# A minibinder against an HTH cro/C1-type domain-containing protein

A tryptophan on a strand is the landmark of this site on an HTH cro/C1-type domain-containing protein. The site also takes in acidic side chains and a nonpolar patch on the target's helices, and it faces a three-helix minibinder of 64 residues.

Target sequence: MSDLDLLTQSLARNVKRWRNDRGFTLDALAARAGVSRGMLIQIEQARTNPSIGTVVKIGDALGVSITTLLDYEQGPQVRIVPADQAVRLWSTEAGSFNRLLAGTEAPGPLEMWDWRLMPGDASPSDPHPTGTVELVHVLAGELTLTVDGVKHRIPAGASASFEADTPHTYGNEGGEPMEMVMAVSVPPVR

Starting binder sequence: MKTPLEKVQTVLFFLRKLARALSYSQKLARRYENAVRERLKQFTPEAAKFFGEIMEEIVWRAQQ

In silico complex, binder last:
Amino acid sequence: MSDLDLLTQSLARNVKRWRNDRGFTLDALAARAGVSRGMLIQIEQARTNPSIGTVVKIGDALGVSITTLLDYEQGPQVRIVPADQAVRLWSTEAGSFNRLLAGTEAPGPLEMWDWRLMPGDASPSDPHPTGTVELVHVLAGELTLTVDGVKHRIPAGASASFEADTPHTYGNEGGEPMEMVMAVSVPPVR
Amino acid sequence: MKTPLEKVQTVLFFLRKLARALSYSQKLARRYENAVRERLKQFTPEAAKFFGEIMEEIVWRAQQ
């Protein structure tokens, strides 16, 4: 099964699901989206992979994001992220990194990360959206957490929470690699 | 080797993160955009093009 076959199947299922959820007929959705009824039928039958422009029009008419329309869902889900699928979003030549391990979307993101900070490395961050909270649990070494200019040293085995909508920096002022897990809770966008 | 499902789910996950980050941090949004571009290398040219167009649409909407 090709990547495009998966997208075609996902789109077919989701367009039909959300159309029914909104109570639209095929004619009503076609009129609302500005697409032909025939095109909608082909999409719901997984007979075509439409242009992005068509997908956008349908998503706008349904009030559903493009990524939701393309998501491959099969009911209640356990989403497993294998260790080799986690993506590093930041790294240094010294060997420091973070990885986004897992996350949810609704009602607002809840994310789980891991970090390694080599001695002398630091990762400054701009403030996150208002109400963002971060939790850390240090597995090895010592974390130097700076929040609004105030340093906190968190040893292995210890945990901390803080409001991440202020300037903060994760650093390692010790002599050994620091490893930790981190959770981020971002409030819903209004 | 990643399955097609795993590849698609990972890219969609980062596209959602990109869309959200564009509202509050251009630095973070750029990091998610780069993560998406790296993941597209694992797709067929046709699928990579389609996801690239989705990313362009997400970025364009954030600029309106």
């Amino acid at each position: 099964m090709s990547d495009l076959d998966l997208l075609t199947q996902s789109l077919a299922r989701n367009v039909k699901r959300w159309r029914n959820d909104r109570g639209f007929t095929l004619d009503a959705l076609a009129a609302r989206a500005g697409v032909s009824r025939g095109m909608l039928i082909q999409i719901e039958q997984a007979r075509t992979n439409p242009s992005i422009g068509t997908v956008v029009k349908i998503g706008d008419a349904l009030g559903v994001s493009i990524t939701t329309l393309l998501d491959y869902e099969q009911g209640p889900q356990v989403r497993i992220v294998p260790a080799d699928q986690a993506v590093r979003l930041w790294s240094t030549e010294a060997g420091s990194f973070n990885r986004l391990l897992a996350g949810t979307e609704a009602p607002g993101p809840l994310e789980m990360w891991d970090w390694r900070l080599m001695p002398g490395d630091a990762s400054p961050s701009d403030p996150h959206p208002t109400g963002t909270v971060e939790l850390v649990h240090v597995l090895a070494g010592e974390l130097t957490l700076t929040v609004d200019g105030v340093k906190h040293r968190i040893p292995a085995g210890a945990s901390a929470s803080f409001e991440a909508d202020t300037p903060h920096t994760y650093g390692n002022e010790g002599g050994e690699p620091m490893e930790m897990v981190m959770a981020v809770s971002v409030p819903p966008v209004r | 080797m990643k399955t097609p499902l795993e590849k698609v789910q990972t890219v969609l996950f980062f596209l959602r993160k990109l869309a959200r980050a564009l509202s509050y941090s251009q630095k973070l949004a750029r990091r998610y955009e780069n993560a998406v571009r790296e993941r597209l290398k694992q797709f067929t040219p046709e699928a990579a093009k389609f996801f690239g167009e989705i990313m362009e649409e997400i970025v364009w909407r954030a600029q309106q």

Every structure and outcome here is computed, with nothing measured in a laboratory. Each design is compared with the working design, meaning the best variant so far, and replacements are always in the binder.

## The first two helices

Binder L15, in helix 1, grazes target T67, while R39, in helix 2, rests on target V87 and hydrogen-bonds to the backbone of target Q85. Which direction does predicted binding move with L15M+R39Y?

Result: Nowhere; it stays about flat. M15 also grazes target T67, and Y39 keeps only a light touch on target Q85. The arginine's contacts seem dispensable in this pairing, and the start remains the working design.

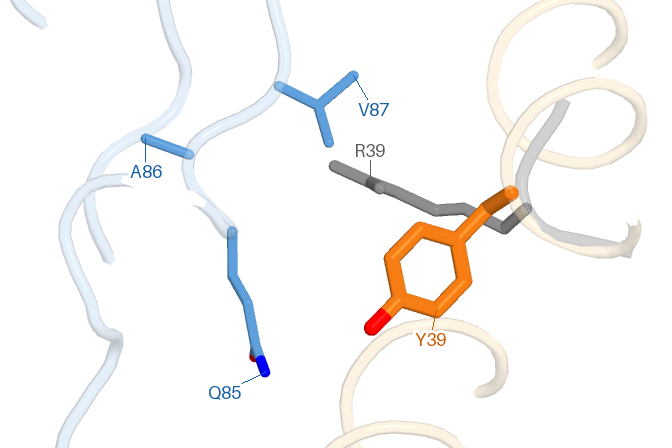
R39Y near target Q85, A86 and V87, with the old side chain gray, the new one orange and the target's residues blue. Here and below, any dashes link polar atoms that lie close in one sampled model; some don't hold up in repeat predictions, and the text doesn't count them.

## Helix 3 and the target's helical face

Binder F50, in helix 3, lies against target L7, I52 and L70. What would you expect F50I to do to the strength of binding, if anything?

Result: Probably nothing, by the prediction. I50 only brushes target L4, L7 and I52, and binder E57 leaves target I66. The ring appears unnecessary, but F50 stays.

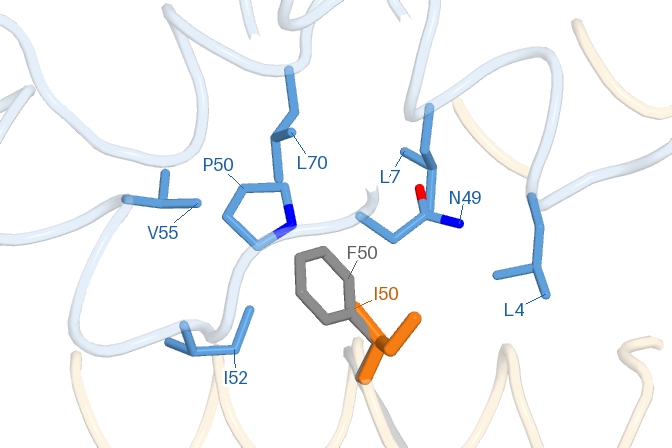
F50I among target L4, L7, I52 and L70.

Binder R16, in helix 1, lies along target T67 and E105 and forms a salt bridge with target D71, while F50 meets the nonpolar patch. Hypothetically, would R16A+F50Q make this binder worse at binding or better?

Result: Worse, as predicted. The binder cannot be placed reliably, so its new contacts are unknown. Removing a salt bridge and putting a polar amide among nonpolar residues could both be costly, but their effects cannot be separated.

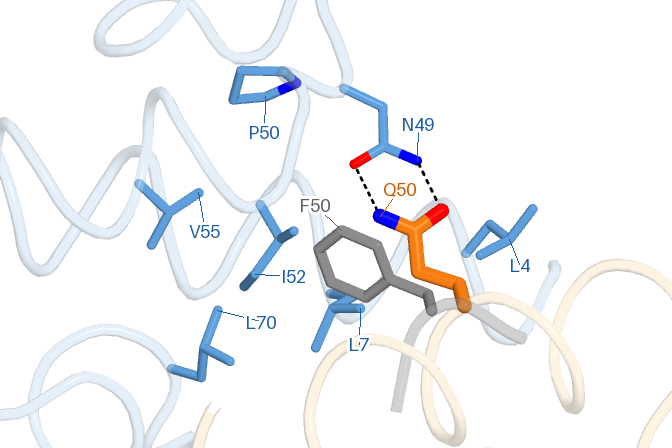
The site of F50Q, with target L7, I52 and L70.

Binder I54, in helix 3, sits against target I52, I66 and L70. Which way does computed binding move with I54V?

Result: Upward, and I54V joins the working design. V54 keeps target I52 and I66 but gives up L70. Binder P4 reaches target S2, binder T44 gains a backbone hydrogen bond with target D3, and binder R16 nears the similarly charged target R79. Valine is a carbon smaller, which may let the binder settle differently.

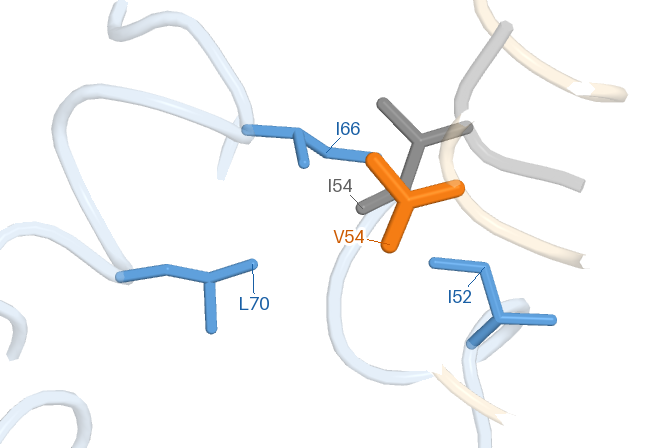
I54V beside target I52, I66 and L70.

## Around target Q85 and D3

Binder loop residues K2 and F43 now skim target Q85 and rest on target D3, respectively. What would you expect K2A+F43L to do to binding?

Result: Probably strengthen it, according to the prediction, and both replacements are carried forward. A2 nestles against target P82 and Q85, while L43 hardly reaches target D3. Binder E6, V8 and T10 gain contact with target P82, D3 and Q85, respectively. Binder K7 loses its salt bridge to target D3, and binder P4 and V8 leave target S2 and L6. Smaller side chains may allow a closer approach, though neither replacement can be credited alone.

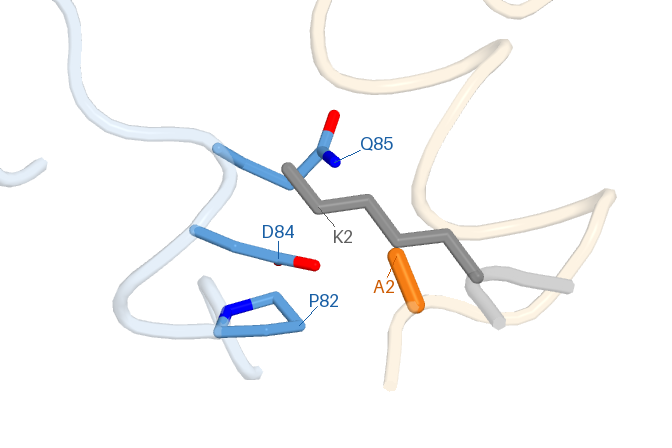
K2A near target P82, D84 and Q85, with the old binder laid onto the new pose.

Binder A35, in helix 2, touches target V87, and A47, in helix 3, touches target D3 and L4. Would A35L+A47W make modelled binding worse or better?

Result: Far worse. L35 still meets target V87, while W47 spreads over target D3, L4 and L7 and hydrogen-bonds to the D3 backbone. Binder helix 1, however, loses contacts with target L6 and D3 and a hydrogen bond to the target T67 backbone. The added bulk at either position may push that helix away.

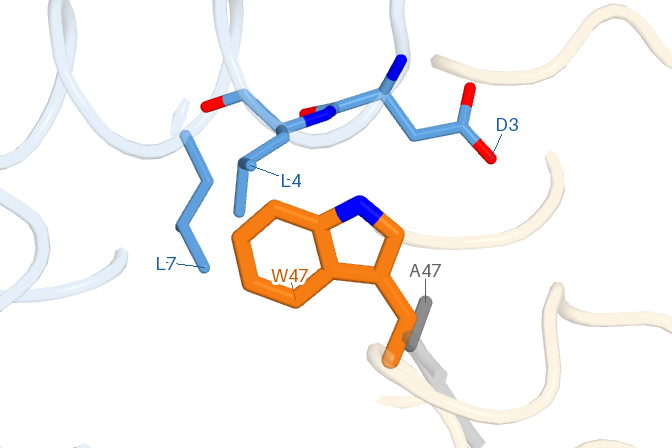
A47W beside target D3, L4 and L7.

## Around target L7

Binder F50 now contacts target L7, I52, V55 and L70. Which direction does predicted binding move with F50I in this setting?

Result: Nowhere much, so F50 stays. I50 holds only target L7 and binder A47 leaves target L4, but binder L12, F14 and F51 pick up target D71, L100 and L7, respectively. The gains may offset the losses.

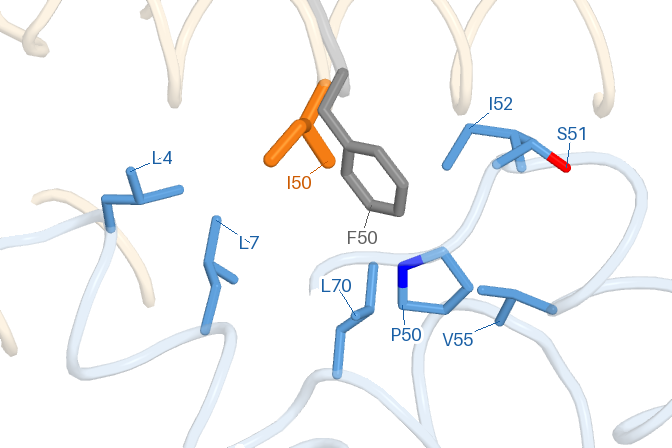
F50I with target L7, I52, V55 and L70.

Binder F51, also in helix 3, makes only glancing contact with target L7 and L70. What would you expect F51L to do to binding strength?

Result: It is predicted to strengthen it, and F51L enters the working design. L51 and binder V8 both settle onto target L7, while binder F50 leaves it and binder L5 and A47 leave target L6 and L4. Leucine plausibly fits this spot better than a flat, rigid ring.

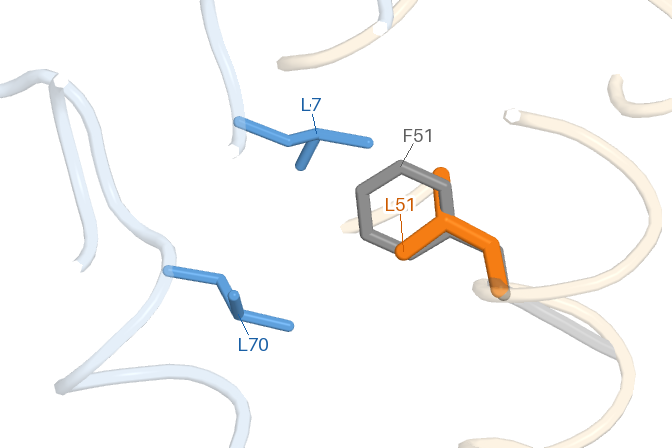
F51L beside target L7 and L70.

## Facing target V87

Binder F14, in helix 1, leans on target V87. Hypothetically, would F14L make binding worse or better?

Result: Neither, as modelled, and F14 stays. L14 keeps target V87, although binder A35 loses it and binder R39 shifts from it to target Q85 and the A86 backbone. Either nonpolar side chain seems adequate.

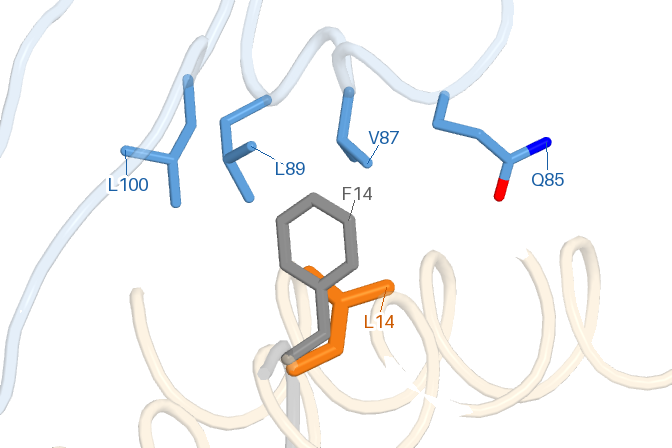
F14L among target Q85, V87, L89 and L100.

Binder A35 meets target V87 with just a methyl group. Which way does computed binding move with A35F?

Result: Downward. F35 still touches target V87 and binder P4 gains target D3, but binder T10 loses its hydrogen bond to target Q85 and binder K17 leaves target L100. Binder R16 also moves away from target R79. The ring probably needs more room than this position offers.

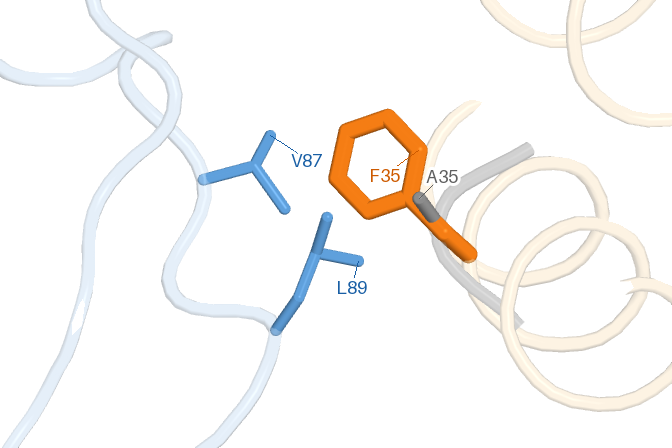
A35F beside target V87 and L89.

## The binder's N-terminal end and its surroundings

Binder A2, in the opening loop, rests on target Q85. What would you expect A2S to do to binding, if anything?

Result: Probably nothing, since the prediction hardly changes, and A2 stays. S2 touches target P82 and Q85 and hydrogen-bonds to target D84 and Q85. Those bonds may merely repay the cost of taking the hydroxyl out of water.

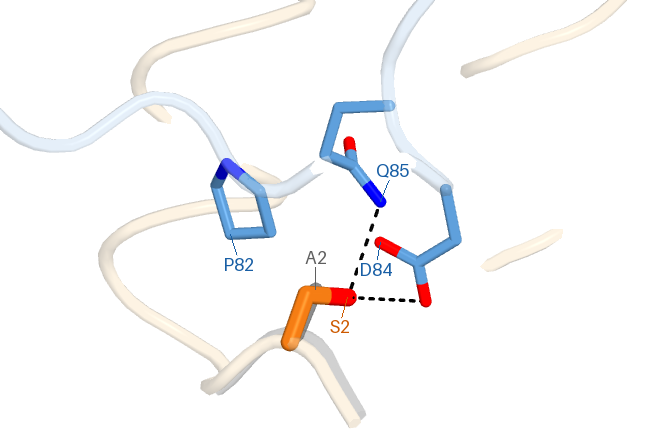
A2S near target P82, D84 and Q85.

With binder A2 still against target Q85, would A2F make predicted binding worse or better?

Result: Worse. F2 keeps target Q85 and binder P4 gains target D3, but binder E6 leaves target P82, and binder T10 loses both its packing and its hydrogen bond with target Q85. The larger side chain likely props helix 1 away.

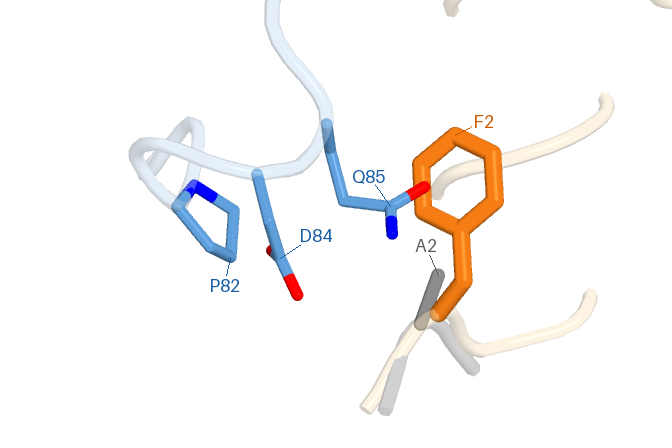
A2F near target P82, D84 and Q85.

Binder E6, in helix 1, contacts target P82, and binder Y24, in a loop, lies on target P129. Which direction does modelled binding move with E6R+Y24H?

Result: Steeply downward. Both new residues keep their proline partners and binder P4 gains target D3, but binder T10 parts from target Q85 and binder F13 from target A102. The charge reversal or the smaller, more polar ring could be responsible; the contacts do not explain so large a fall.

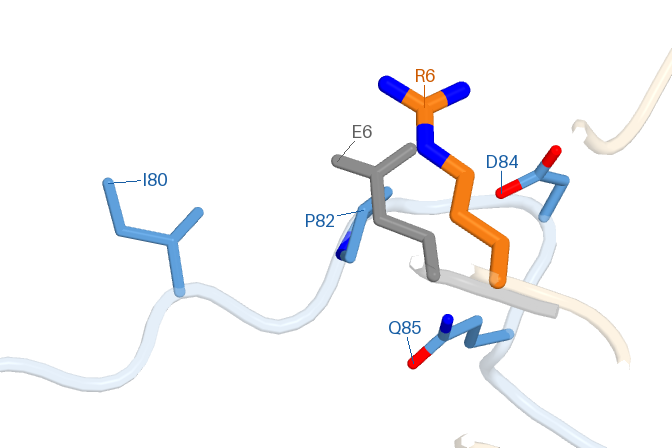
E6R with target I80, P82, D84 and Q85.

Binder Q9, in helix 1, lightly touches target Y72 and R79, and A35 sits on target V87. What would you expect Q9M+A35F to do to binding?

Result: Probably weaken it, by the prediction. M9 lies against target Y72 and R79, with a backbone hydrogen bond to the latter. F35 keeps target V87 and binder S25 gains target P127, yet binder T10, L12 and R31 lose their packing with target Q85, T67 and W90, respectively. A35F is the likelier cause, since it also ranks worse alone.

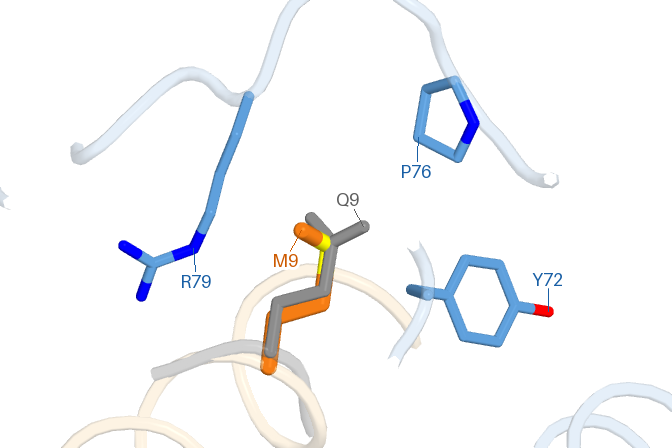
Q9M beside target Y72, P76 and R79.

Binder A2 offers target Q85 only a methyl group. Hypothetically, would A2Q make binding worse or better?

Result: Worse, as computed. Q2 stays on target Q85, and the other shifts match those of A2F, including the loss of binder E6 and T10 contacts with target P82 and Q85. Since serine is tolerated, size seems to matter more here than polarity.

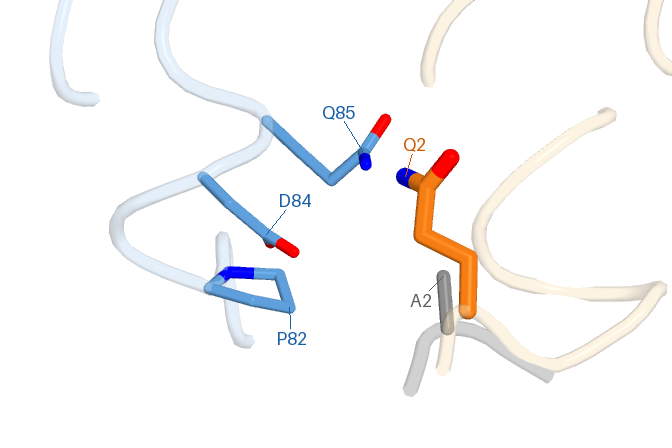
A2Q near target P82, D84 and Q85.

## The whole interface

The best design of the series carries K2A+F43L+F51L+I54V. Its predicted binding is far better than that of the start, and its interface is modelled with confidence.

Final binder sequence: MATPLEKVQTVLFFLRKLARALSYSQKLARRYENAVRERLKQLTPEAAKFLGEVMEEIVWRAQQ

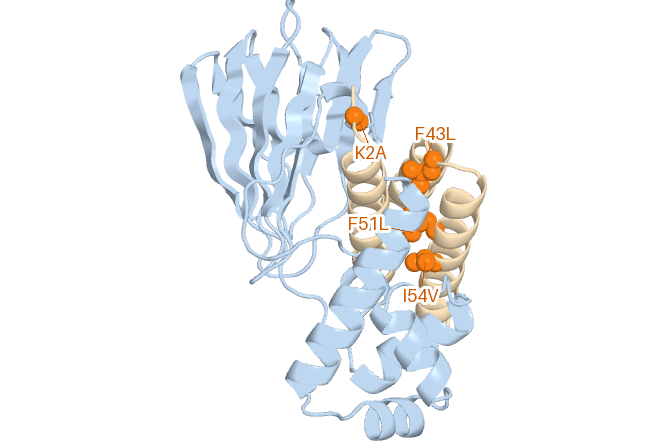
The final complex, with the target pale blue, the binder pale orange and the side chains that differ from the start as orange spheres.

The predictions favor a binder that covers the target's nonpolar helical patch with modestly sized side chains: leucine at 51 against target L7, and valine at 54 against target I52 and I66. Binder position 50 accepts phenylalanine or isoleucine, and position 14 phenylalanine or leucine.

In the favored model, helix 1 supplies L12 against target T67 and L70, F13 against target L100, A102 and G103, and T10 hydrogen-bonded to target Q85. Positively charged binder R16, K17, R20 and R61 pair with the target's acidic D71, E111, E105 and D60, although none of these contacts is tested alone.

The predictions also favor small residues where the chains come close: alanine or serine at binder position 2, and alanine at 35. They disfavor bulk at those positions, as well as the combinations R16A+F50Q, A35L+A47W and E6R+Y24H. Extra contacts at a replaced residue promise little when helix 1 loses its own.